# A nanobody against a DUF5615 domain: reading an interface change by change

## The target and its site

The target is a DUF5615 domain-containing protein from bacteria; DUF marks a domain of unknown function. The binder is a nanobody, a single antibody domain that reads its target mainly through three loops, CDR1, CDR2 and CDR3. Everything here, structures and outcomes alike, was computed rather than measured.

Target sequence: MTETVHLLADMNISPLTVALMQQQGWDVIRVSDRLPANAPDWEVLRLAREENRVLITHDLDFSSLLAISGWSKPSLITLRLHNVDPDTVARYVDRVLRRFGQRLLEGCAVSVDEQSIRLRPLPIS

Starting nanobody: QVQLVETGGGLVQAGGSLRLSCVASGGISSSKLVGWFRQAPGKERDFVAGIHWKKGKAYYQDSVKGRFTISRDNAKNTVYLQMNSLKPEDTAVYYCKAAGNDGDDLDFDGNVWGRGTLVTVSS

Modelled complex:
Amino acid sequence: MTETVHLLADMNISPLTVALMQQQGWDVIRVSDRLPANAPDWEVLRLAREENRVLITHDLDFSSLLAISGWSKPSLITLRLHNVDPDTVARYVDRVLRRFGQRLLEGCAVSVDEQSIRLRPLPIS
Amino acid sequence: QVQLVETGGGLVQAGGSLRLSCVASGGISSSKLVGWFRQAPGKERDFVAGIHWKKGKAYYQDSVKGRFTISRDNAKNTVYLQMNSLKPEDTAVYYCKAAGNDGDDLDFDGNVWGRGTLVTVSS
Repeated sequence: MTETVHLLADMNISPLTVALMQQQGWDVIRVSDRLPANAPDWEVLRLAREENRVLITHDLDFSSLLAISGWSKPSLITLRLHNVDPDTVARYVDRVLRRFGQRLLEGCAVSVDEQSIRLRPLPIS
Repeated sequence: QVQLVETGGGLVQAGGSLRLSCVASGGISSSKLVGWFRQAPGKERDFVAGIHWKKGKAYYQDSVKGRFTISRDNAKNTVYLQMNSLKPEDTAVYYCKAAGNDGDDLDFDGNVWGRGTLVTVSS
């Protein structure tokens, strides 16, 4: 049985992006499906860890939170895209999931921009 | 290059209070988080609290939320941990850590640990 990545979309990810990812077959939920939409970043990170979901966000602060936490999970996908159209974001995320799914199951931080996908294993020591 | 020195540890009775200080020499980048970890004997280091240096936004582990308060004084390059309602299970060596980097979300070359300060809470 092949393990698949399960995802949590931060509130700064467009609902249209989430819908497109779900249409592609990904298990994606939004923060607001579990927590108040204004939940603090730390609570969002804890939720992702508790439910074993990969967190997707445009917010650069989550990688620093993960580094200070010392945790090996959740895995994180930080999007540093200039073009944030929902189709474009969904395409980049799909590419990351298909290319790095196993690494995301093991625990890593991924940074994505239009030029590159960079990856670092967790925990950050 | 940042160097971190913790002070303020000591022996305190259960229910008491203690204030830890973490002084950073060499300055702290505005993009860094500074935090406290603790390590009880035979245990791994565990996150306690953190604060964003510039923004002042604070983060707490559930076990200390409501009892501990993290703060910073940018002018003194110092982060504080006010520990109230102390319990014997708070006994540990407390370490200060600076983490994060401006401009690159995966560059953690600036991760720095202090040498630690012992906190003992007697029953």

Residues are numbered sequentially along each chain, not by an antibody scheme.

The site on the target combined several surfaces. Its helices offered nonpolar W42, L60, L65, A67 and I68, the serines S63, S64 and S69, basic R46 and acidic D61. Strands supplied S111, R118 and R120, and loops added G70, R80, I124 and S125. The starting nanobody could not be placed on this surface with confidence, so its own contacts could not be read.

## CDR1 and the shoulders of CDR3

The first variant carried L33->V/G35->D, both in CDR1. What the old residues touched was unknown, for want of a trustworthy pose. For this variant, predicted affinity for the target fell relative to the starting design, which remained the best design so far. The variant could not be placed reliably either, so the contacts offer no explanation.

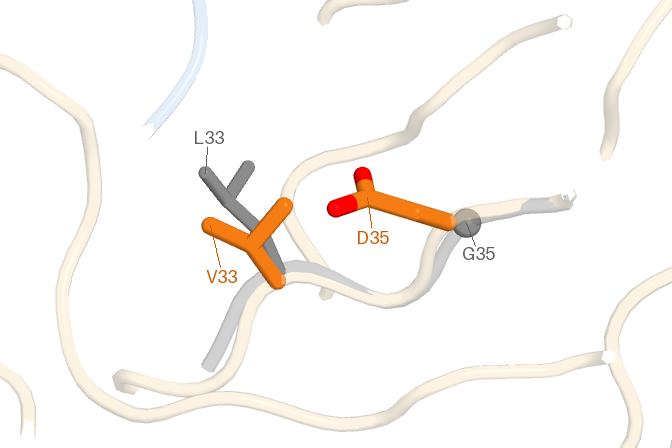
Close-up of L33->V/G35->D, with old side chains gray, new ones orange and the target's residues blue; no target residue is close enough to be drawn. Only one of the repeated predictions is pictured each time, with dashes for its possible hydrogen bonds; the text goes by what most predictions agree on, which may be fewer bonds.

The next variant changed both ends of CDR3: A99->V/N111->V. The old contacts were again unreadable. Taken together, the two changes appeared to favor binding in the prediction, and both were carried forward. V99 now lay against the target's A67 and I68, and V111 against S125. A larger nonpolar side chain at 99 plausibly suited that nonpolar patch, though the two changes were not separated.

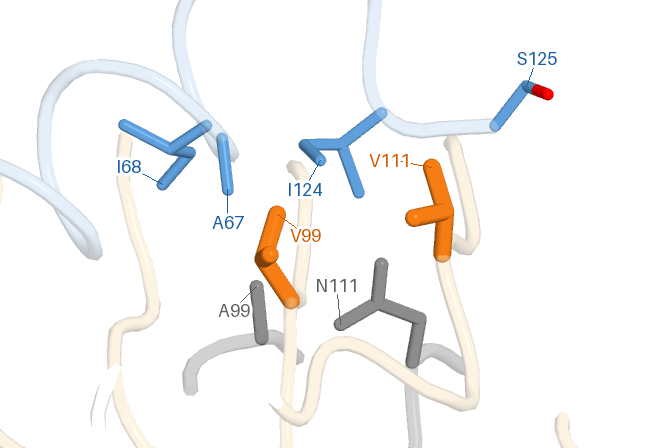
Close-up of A99->V/N111->V, with target residues A67, I68, I124 and S125.

## CDR2 beside D61 and L65

With a readable pose, CDR2 could be examined. One variant combined V34->I in CDR1 with H52->K/Y59->V in CDR2. V34 had only grazed the target's I68, H52 had no lasting contact, and Y59 had hydrogen-bonded to D61 while packing against L65. What happened to predicted binding with this trio was that it went down, and the best design so far was kept. K52 did form a salt bridge with D61, but V59 lost both of tyrosine's contacts and met W42 instead. The small valine may have filled the space less well; the new salt bridge did not rescue the set.

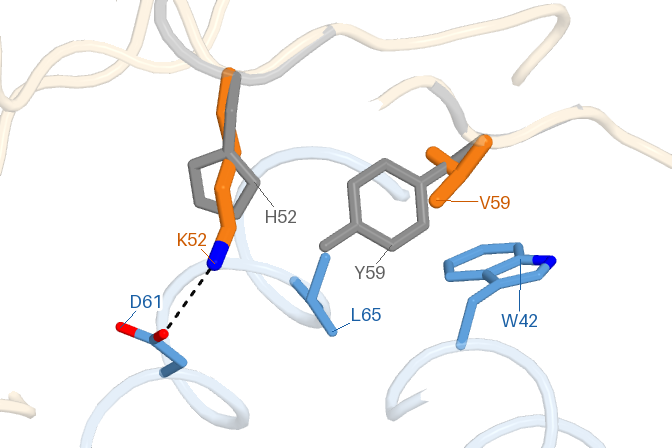
Close-up of H52->K/Y59->V, with target residues W42, D61 and L65.

Y59->K was then made alone, replacing the same tyrosine with its D61 hydrogen bond and L65 packing. Y59->K versus the best design so far, in predicted binding: a large advantage to the latter, which stayed in place. No dependable pose remained for K59. Lysine's opposite charge to D61 was evidently not enough; losing an aromatic side chain beside L65 is a likely part of the cost.

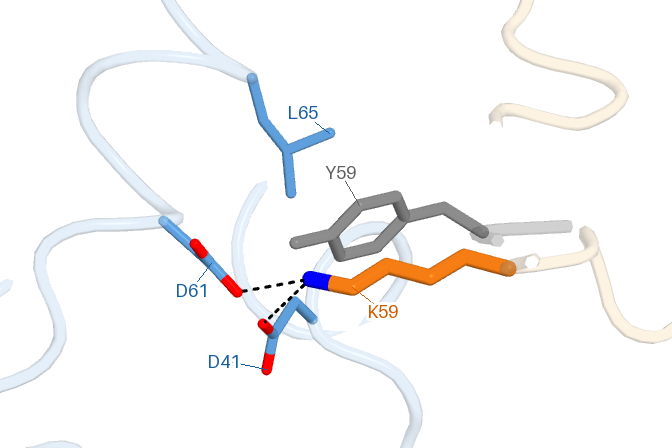
Close-up of Y59->K, with target residues D41, D61 and L65.

The K55->S/N101->R variant paired a CDR2 change with one in CDR3. Neither K55 nor N101 had a steady contact with the target. For this variant, predicted affinity stayed level with that of the best design so far, which was retained. S55 and R101 also lacked steady contacts, consistent with the small effect.

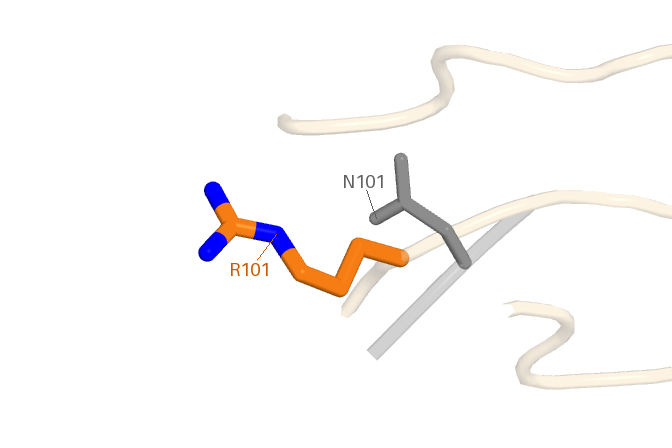
Close-up of N101->R; no target residue is close enough to be drawn.

## The helix patch and the strand surface

K32->S/L33->W/L106->V spanned two loops. In CDR1, K32 hydrogen-bonded to and packed on the target's S64, while L33 packed on S64, L65 and I68. In CDR3, L106 packed on A109, S111, R118 and L119, and its backbone hydrogen-bonded to R120. Taken as a set, these changes appeared to disfavor binding in the prediction, and none was kept. S32 lost its contact, W33 kept the same three neighbors, and V106 lost L119 and the backbone bond. The shorter side chains at 32 and 106 may have contributed, but the set does not say which change mattered.

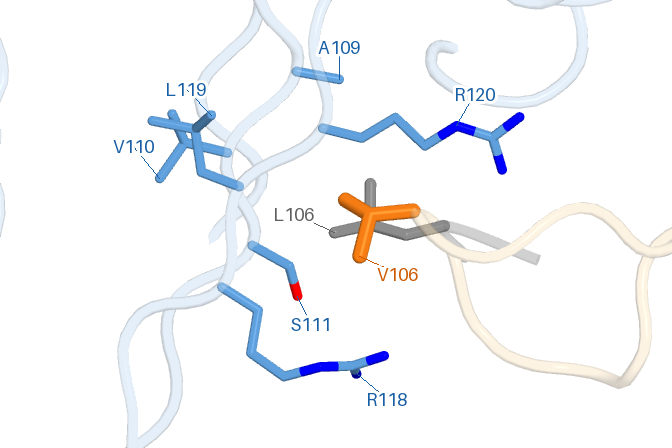
Close-up of L106->V, with target residues A109, V110, S111, R118, L119 and R120.

D104->L/L106->N altered two neighbors in CDR3. D104 formed salt bridges with the target's R80 and R118; L106 held the strand contacts just described. What happened to predicted binding was a steep drop, and the best design so far was unchanged. The variant had no reliable pose. Leucine cannot replace an acid's salt bridges, and asparagine is a polar substitute for a packing leucine, so either change could have hurt.

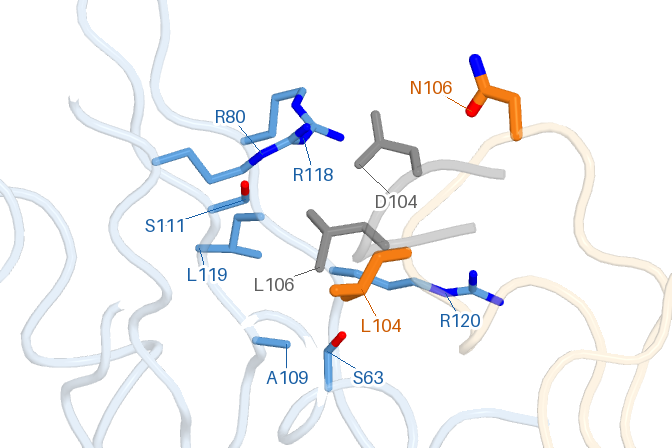
Close-up of D104->L/L106->N, with target residues S63, R80, A109, S111, R118, L119 and R120.

Y59->R/L106->F/D107->E joined CDR2 to CDR3. Y59 still contacted D61 and L65, L106 still lined the strands, and D107 only brushed R120. The variant versus the best design so far, in predicted binding: a large advantage to the latter, so all three changes were dropped. No new contacts could be read with confidence. A charged side chain at 59 had also fared poorly as lysine, but here its share cannot be isolated.

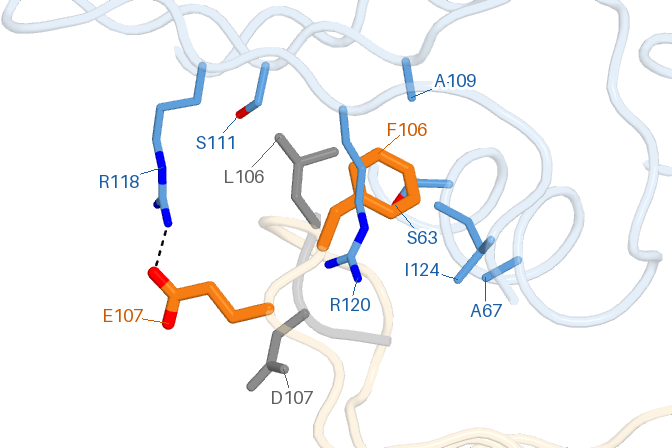
Close-up of L106->F/D107->E, with target residues S63, A67, A109, S111, R118, R120 and I124.

## The span of CDR3

N101->R was now made alone, at a residue with no steady target contact. For this variant, predicted affinity stayed level with the best design so far, which was not replaced. R101 found no lasting partner, and elsewhere K97 lost a hydrogen bond to the backbone of A67. A side chain without a partner would be expected to matter little.

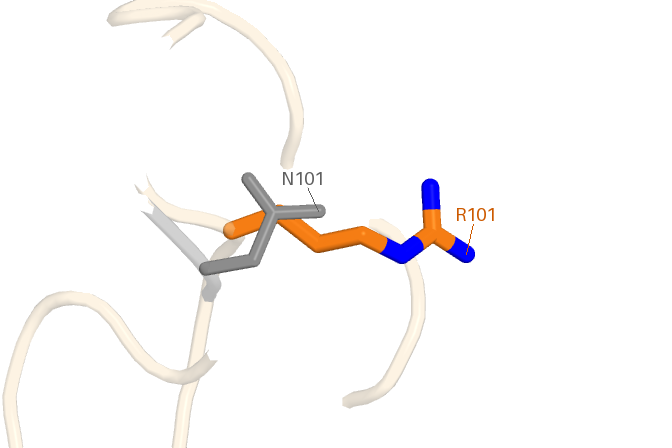
Close-up of N101->R; no target residue is close enough to be drawn.

D109->L, also alone, removed an acid that had no steady contact. Taken on its own, D109->L appeared to be neutral for predicted binding, and the best design so far stood. L109 made no steady contact either, which fits the result.

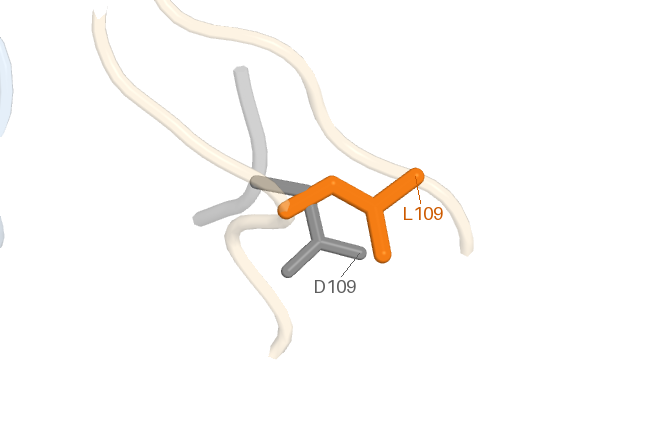
Close-up of D109->L; no target residue is close enough to be drawn.

D104->M tested the acid that bridged the target's R80 and R118. What happened to predicted binding with D104->M was that it went down, and D104 was retained. M104 packed on L60 and made a backbone hydrogen bond to R80. Nearby, G103 gained a backbone hydrogen bond to S63 as D105 lost one, and L106 reached V110. These gains did not compensate, probably because methionine has no charge to offer the arginines.

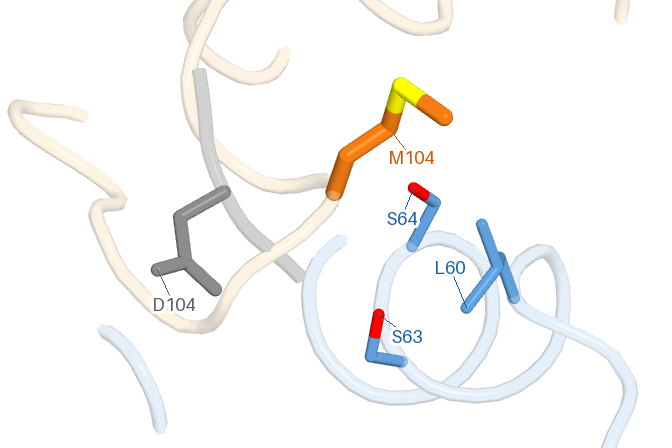
Close-up of D104->M, with target residues L60, S63 and S64.

I28->S/D104->Y/L106->P combined a CDR1 change with two in CDR3. I28 had no steady contact, D104 held its two salt bridges, and L106 its strand packing and backbone bond. The variant versus the best design so far, in predicted binding: a large advantage to the latter, which was kept. The variant's pose was too uncertain to read. Loss of the acid at 104 is a plausible contributor, as with methionine, but the changes were not separated.

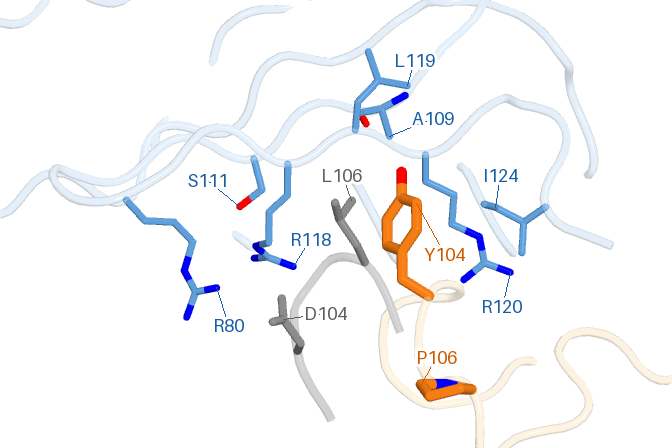
Close-up of D104->Y/L106->P, with target residues R80, A109, S111, R118, L119, R120 and I124.

D105->E/F108->W kept the character of both side chains. D105 bridged R80 and R118, hydrogen-bonded to S111 and made a backbone hydrogen bond to S63. F108 packed on S63, S64, A67, R120 and I124. For this variant, predicted affinity stayed level, and the original pair was retained. E105 kept R80 but lost the R118 bridge; W108 kept most of the packing and added a hydrogen bond to S63. Preserved charge and aromaticity may explain the even result.

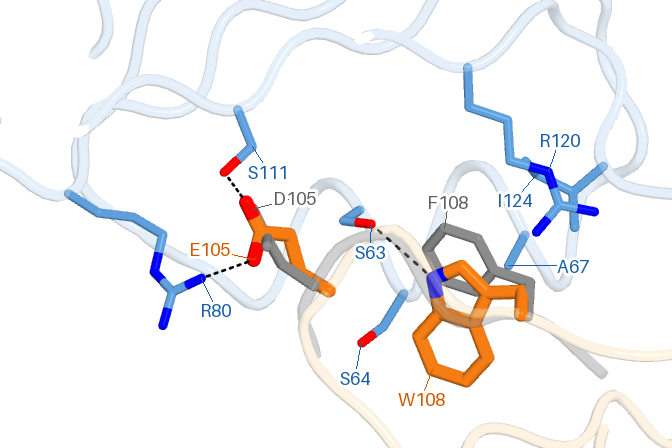
Close-up of D105->E/F108->W, with target residues S63, S64, A67, R80, S111, R120 and I124.

## Where the loops meet the helices

L33->P/V34->F/V99->T changed the surface facing the helix patch. L33 packed on S64, L65 and I68, V34 just reached I68, and V99 packed on A67 and I68. Taken together, the changes appeared strongly to disfavor binding in the prediction, and the best design so far remained. No firm pose survived. Threonine is more polar than valine and proline is more rigid than leucine; either could have disturbed this patch.

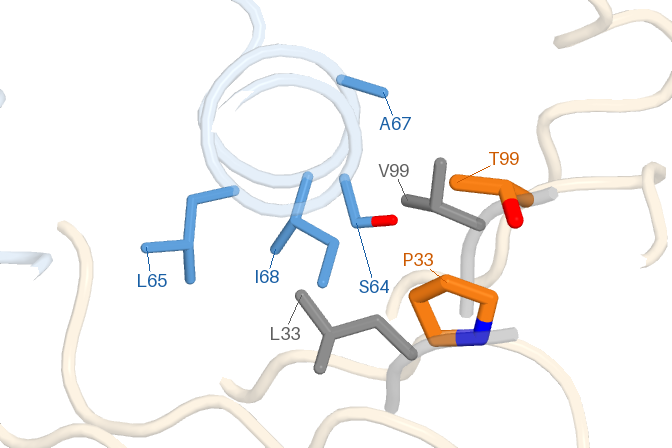
Close-up of L33->P/V99->T, with target residues S64, L65, A67 and I68.

Y59->M/N101->R/D109->L returned to three positions. Y59 contacted D61 and L65; N101 and D109 had no steady contact. What happened to predicted binding with this trio was that it went up, and all three changes were carried forward. M59 packed on W42 and L65, giving up the D61 hydrogen bond. R101 now packed on L60 and hydrogen-bonded to its backbone and to S63, while L109 remained without steady contact. F47 also packed on I68 and S69, and D107 bridged R118. Methionine's nonpolar length probably suited W42 and L65, but the gain belongs to the set.

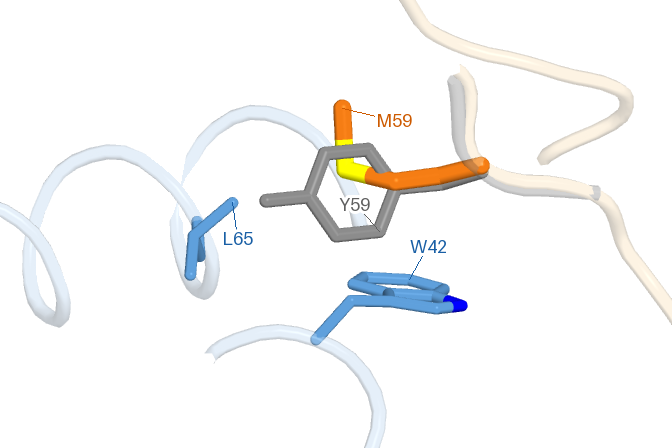
Close-up of Y59->M, with target residues W42 and L65.

L106->P was made alone on this new background, where L106 packed on A109 and S111 and its backbone hydrogen-bonded to R120. L106->P versus the best design so far, in predicted binding: an advantage to the variant, and P106 was carried forward. It packed on L60 and R80, and L109 gained packing on S63. K55 lost a salt bridge with D61, and D104 lost one with R80. Contacts were exchanged rather than simply added, so they do not fully explain the gain.

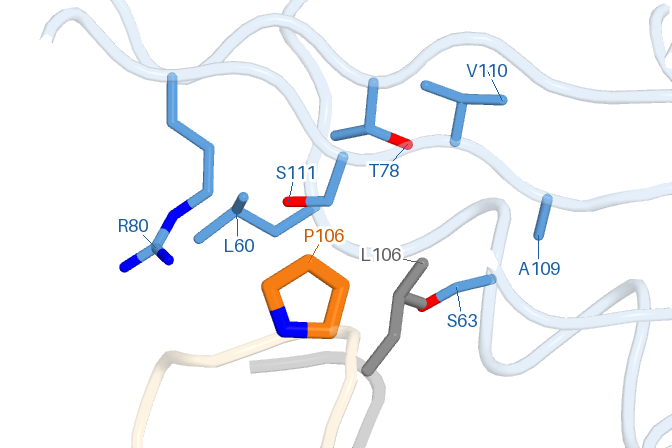
Close-up of L106->P, with target residues L60, S63, T78, R80, A109, V110 and S111.

K32->A/K55->S/G103->E touched all three loops. By now K32 and G103 had no steady contact, and K55 only skimmed D61. For this variant, predicted affinity rose relative to the best design so far, and all three changes were carried forward. None of the new residues made a steady contact, though R101 gained a hydrogen bond to S63. The contacts leave the gain largely unexplained.

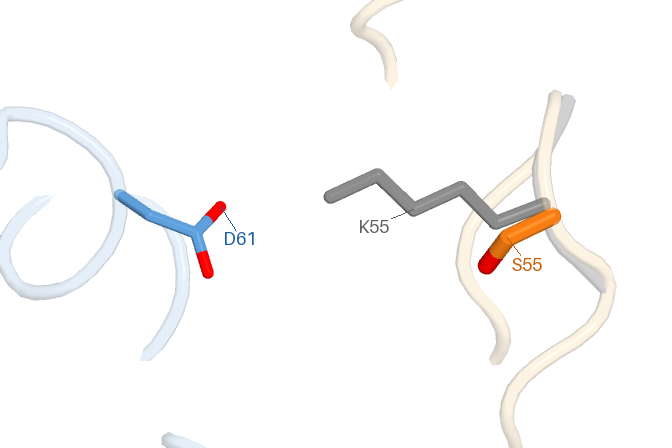
Close-up of K55->S, with target residue D61.

W53->M, in CDR2, replaced a tryptophan with no steady target contact. Taken on its own, W53->M appeared to be neutral for predicted binding, and W53 was retained. M53 touched nothing steadily either, in keeping with a position outside the interface.

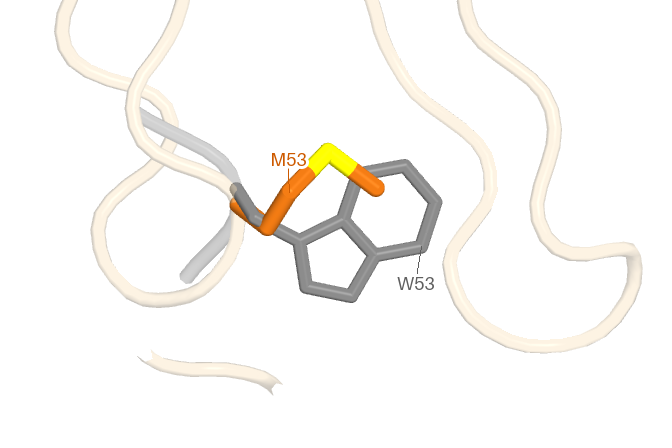
Close-up of W53->M; no target residue is close enough to be drawn.

The best design overall was therefore the one completed by K32->A/K55->S/G103->E, predicted to bind far better than the starting nanobody.

Final nanobody: QVQLVETGGGLVQAGGSLRLSCVASGGISSSALVGWFRQAPGKERDFVAGIHWKSGKAMYQDSVKGRFTISRDNAKNTVYLQMNSLKPEDTAVYYCKAVGRDEDDPDFLGVVWGRGTLVTVSS

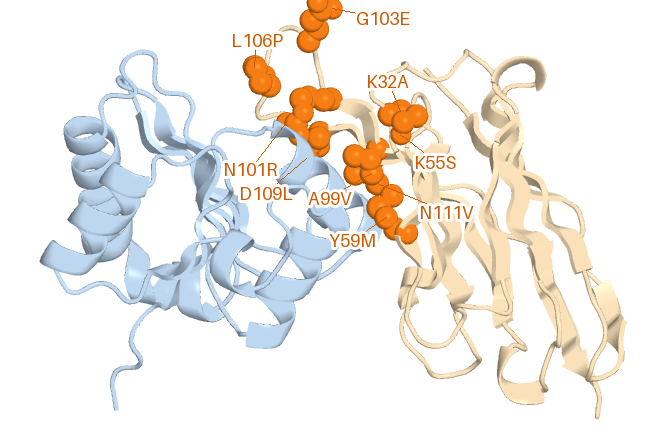
The whole final complex, target pale blue and binder pale orange, with side chains that differ from the start shown as orange spheres.

## What this target wants from a binder

The predictions favor a nonpolar surface against the target's W42, L65, A67 and I68. In the final model, L33, V99 and M59 supplied it, with framework residues F37 and F47. Leucine at 33 outlasted valine, tryptophan and proline, though each was tried alongside other changes. At 59, tyrosine and methionine appeared in the better designs; lysine alone was strongly disfavored, and valine and arginine fell in mixed sets.

They also favor acids facing the target's arginines. D105 and D107 bridged R118 in the final model, D107 also reached R80, and framework D62 paired with R46. Replacing D104 with methionine was costly in the earlier pose, so removing acids here calls for caution, even though D104 was not among the final contacts. K65 sat near R46, a like-charge pairing to avoid.

Around L60 and S63, the predictions favor R101, P106 and L109 as a group. Arginine at 101 and leucine at 109 were each neutral alone in the earlier pose, while proline at 106 helped alone only in the later one. The value of a side chain depended on its surroundings, so a change that does nothing in one pose may merit another look in the next.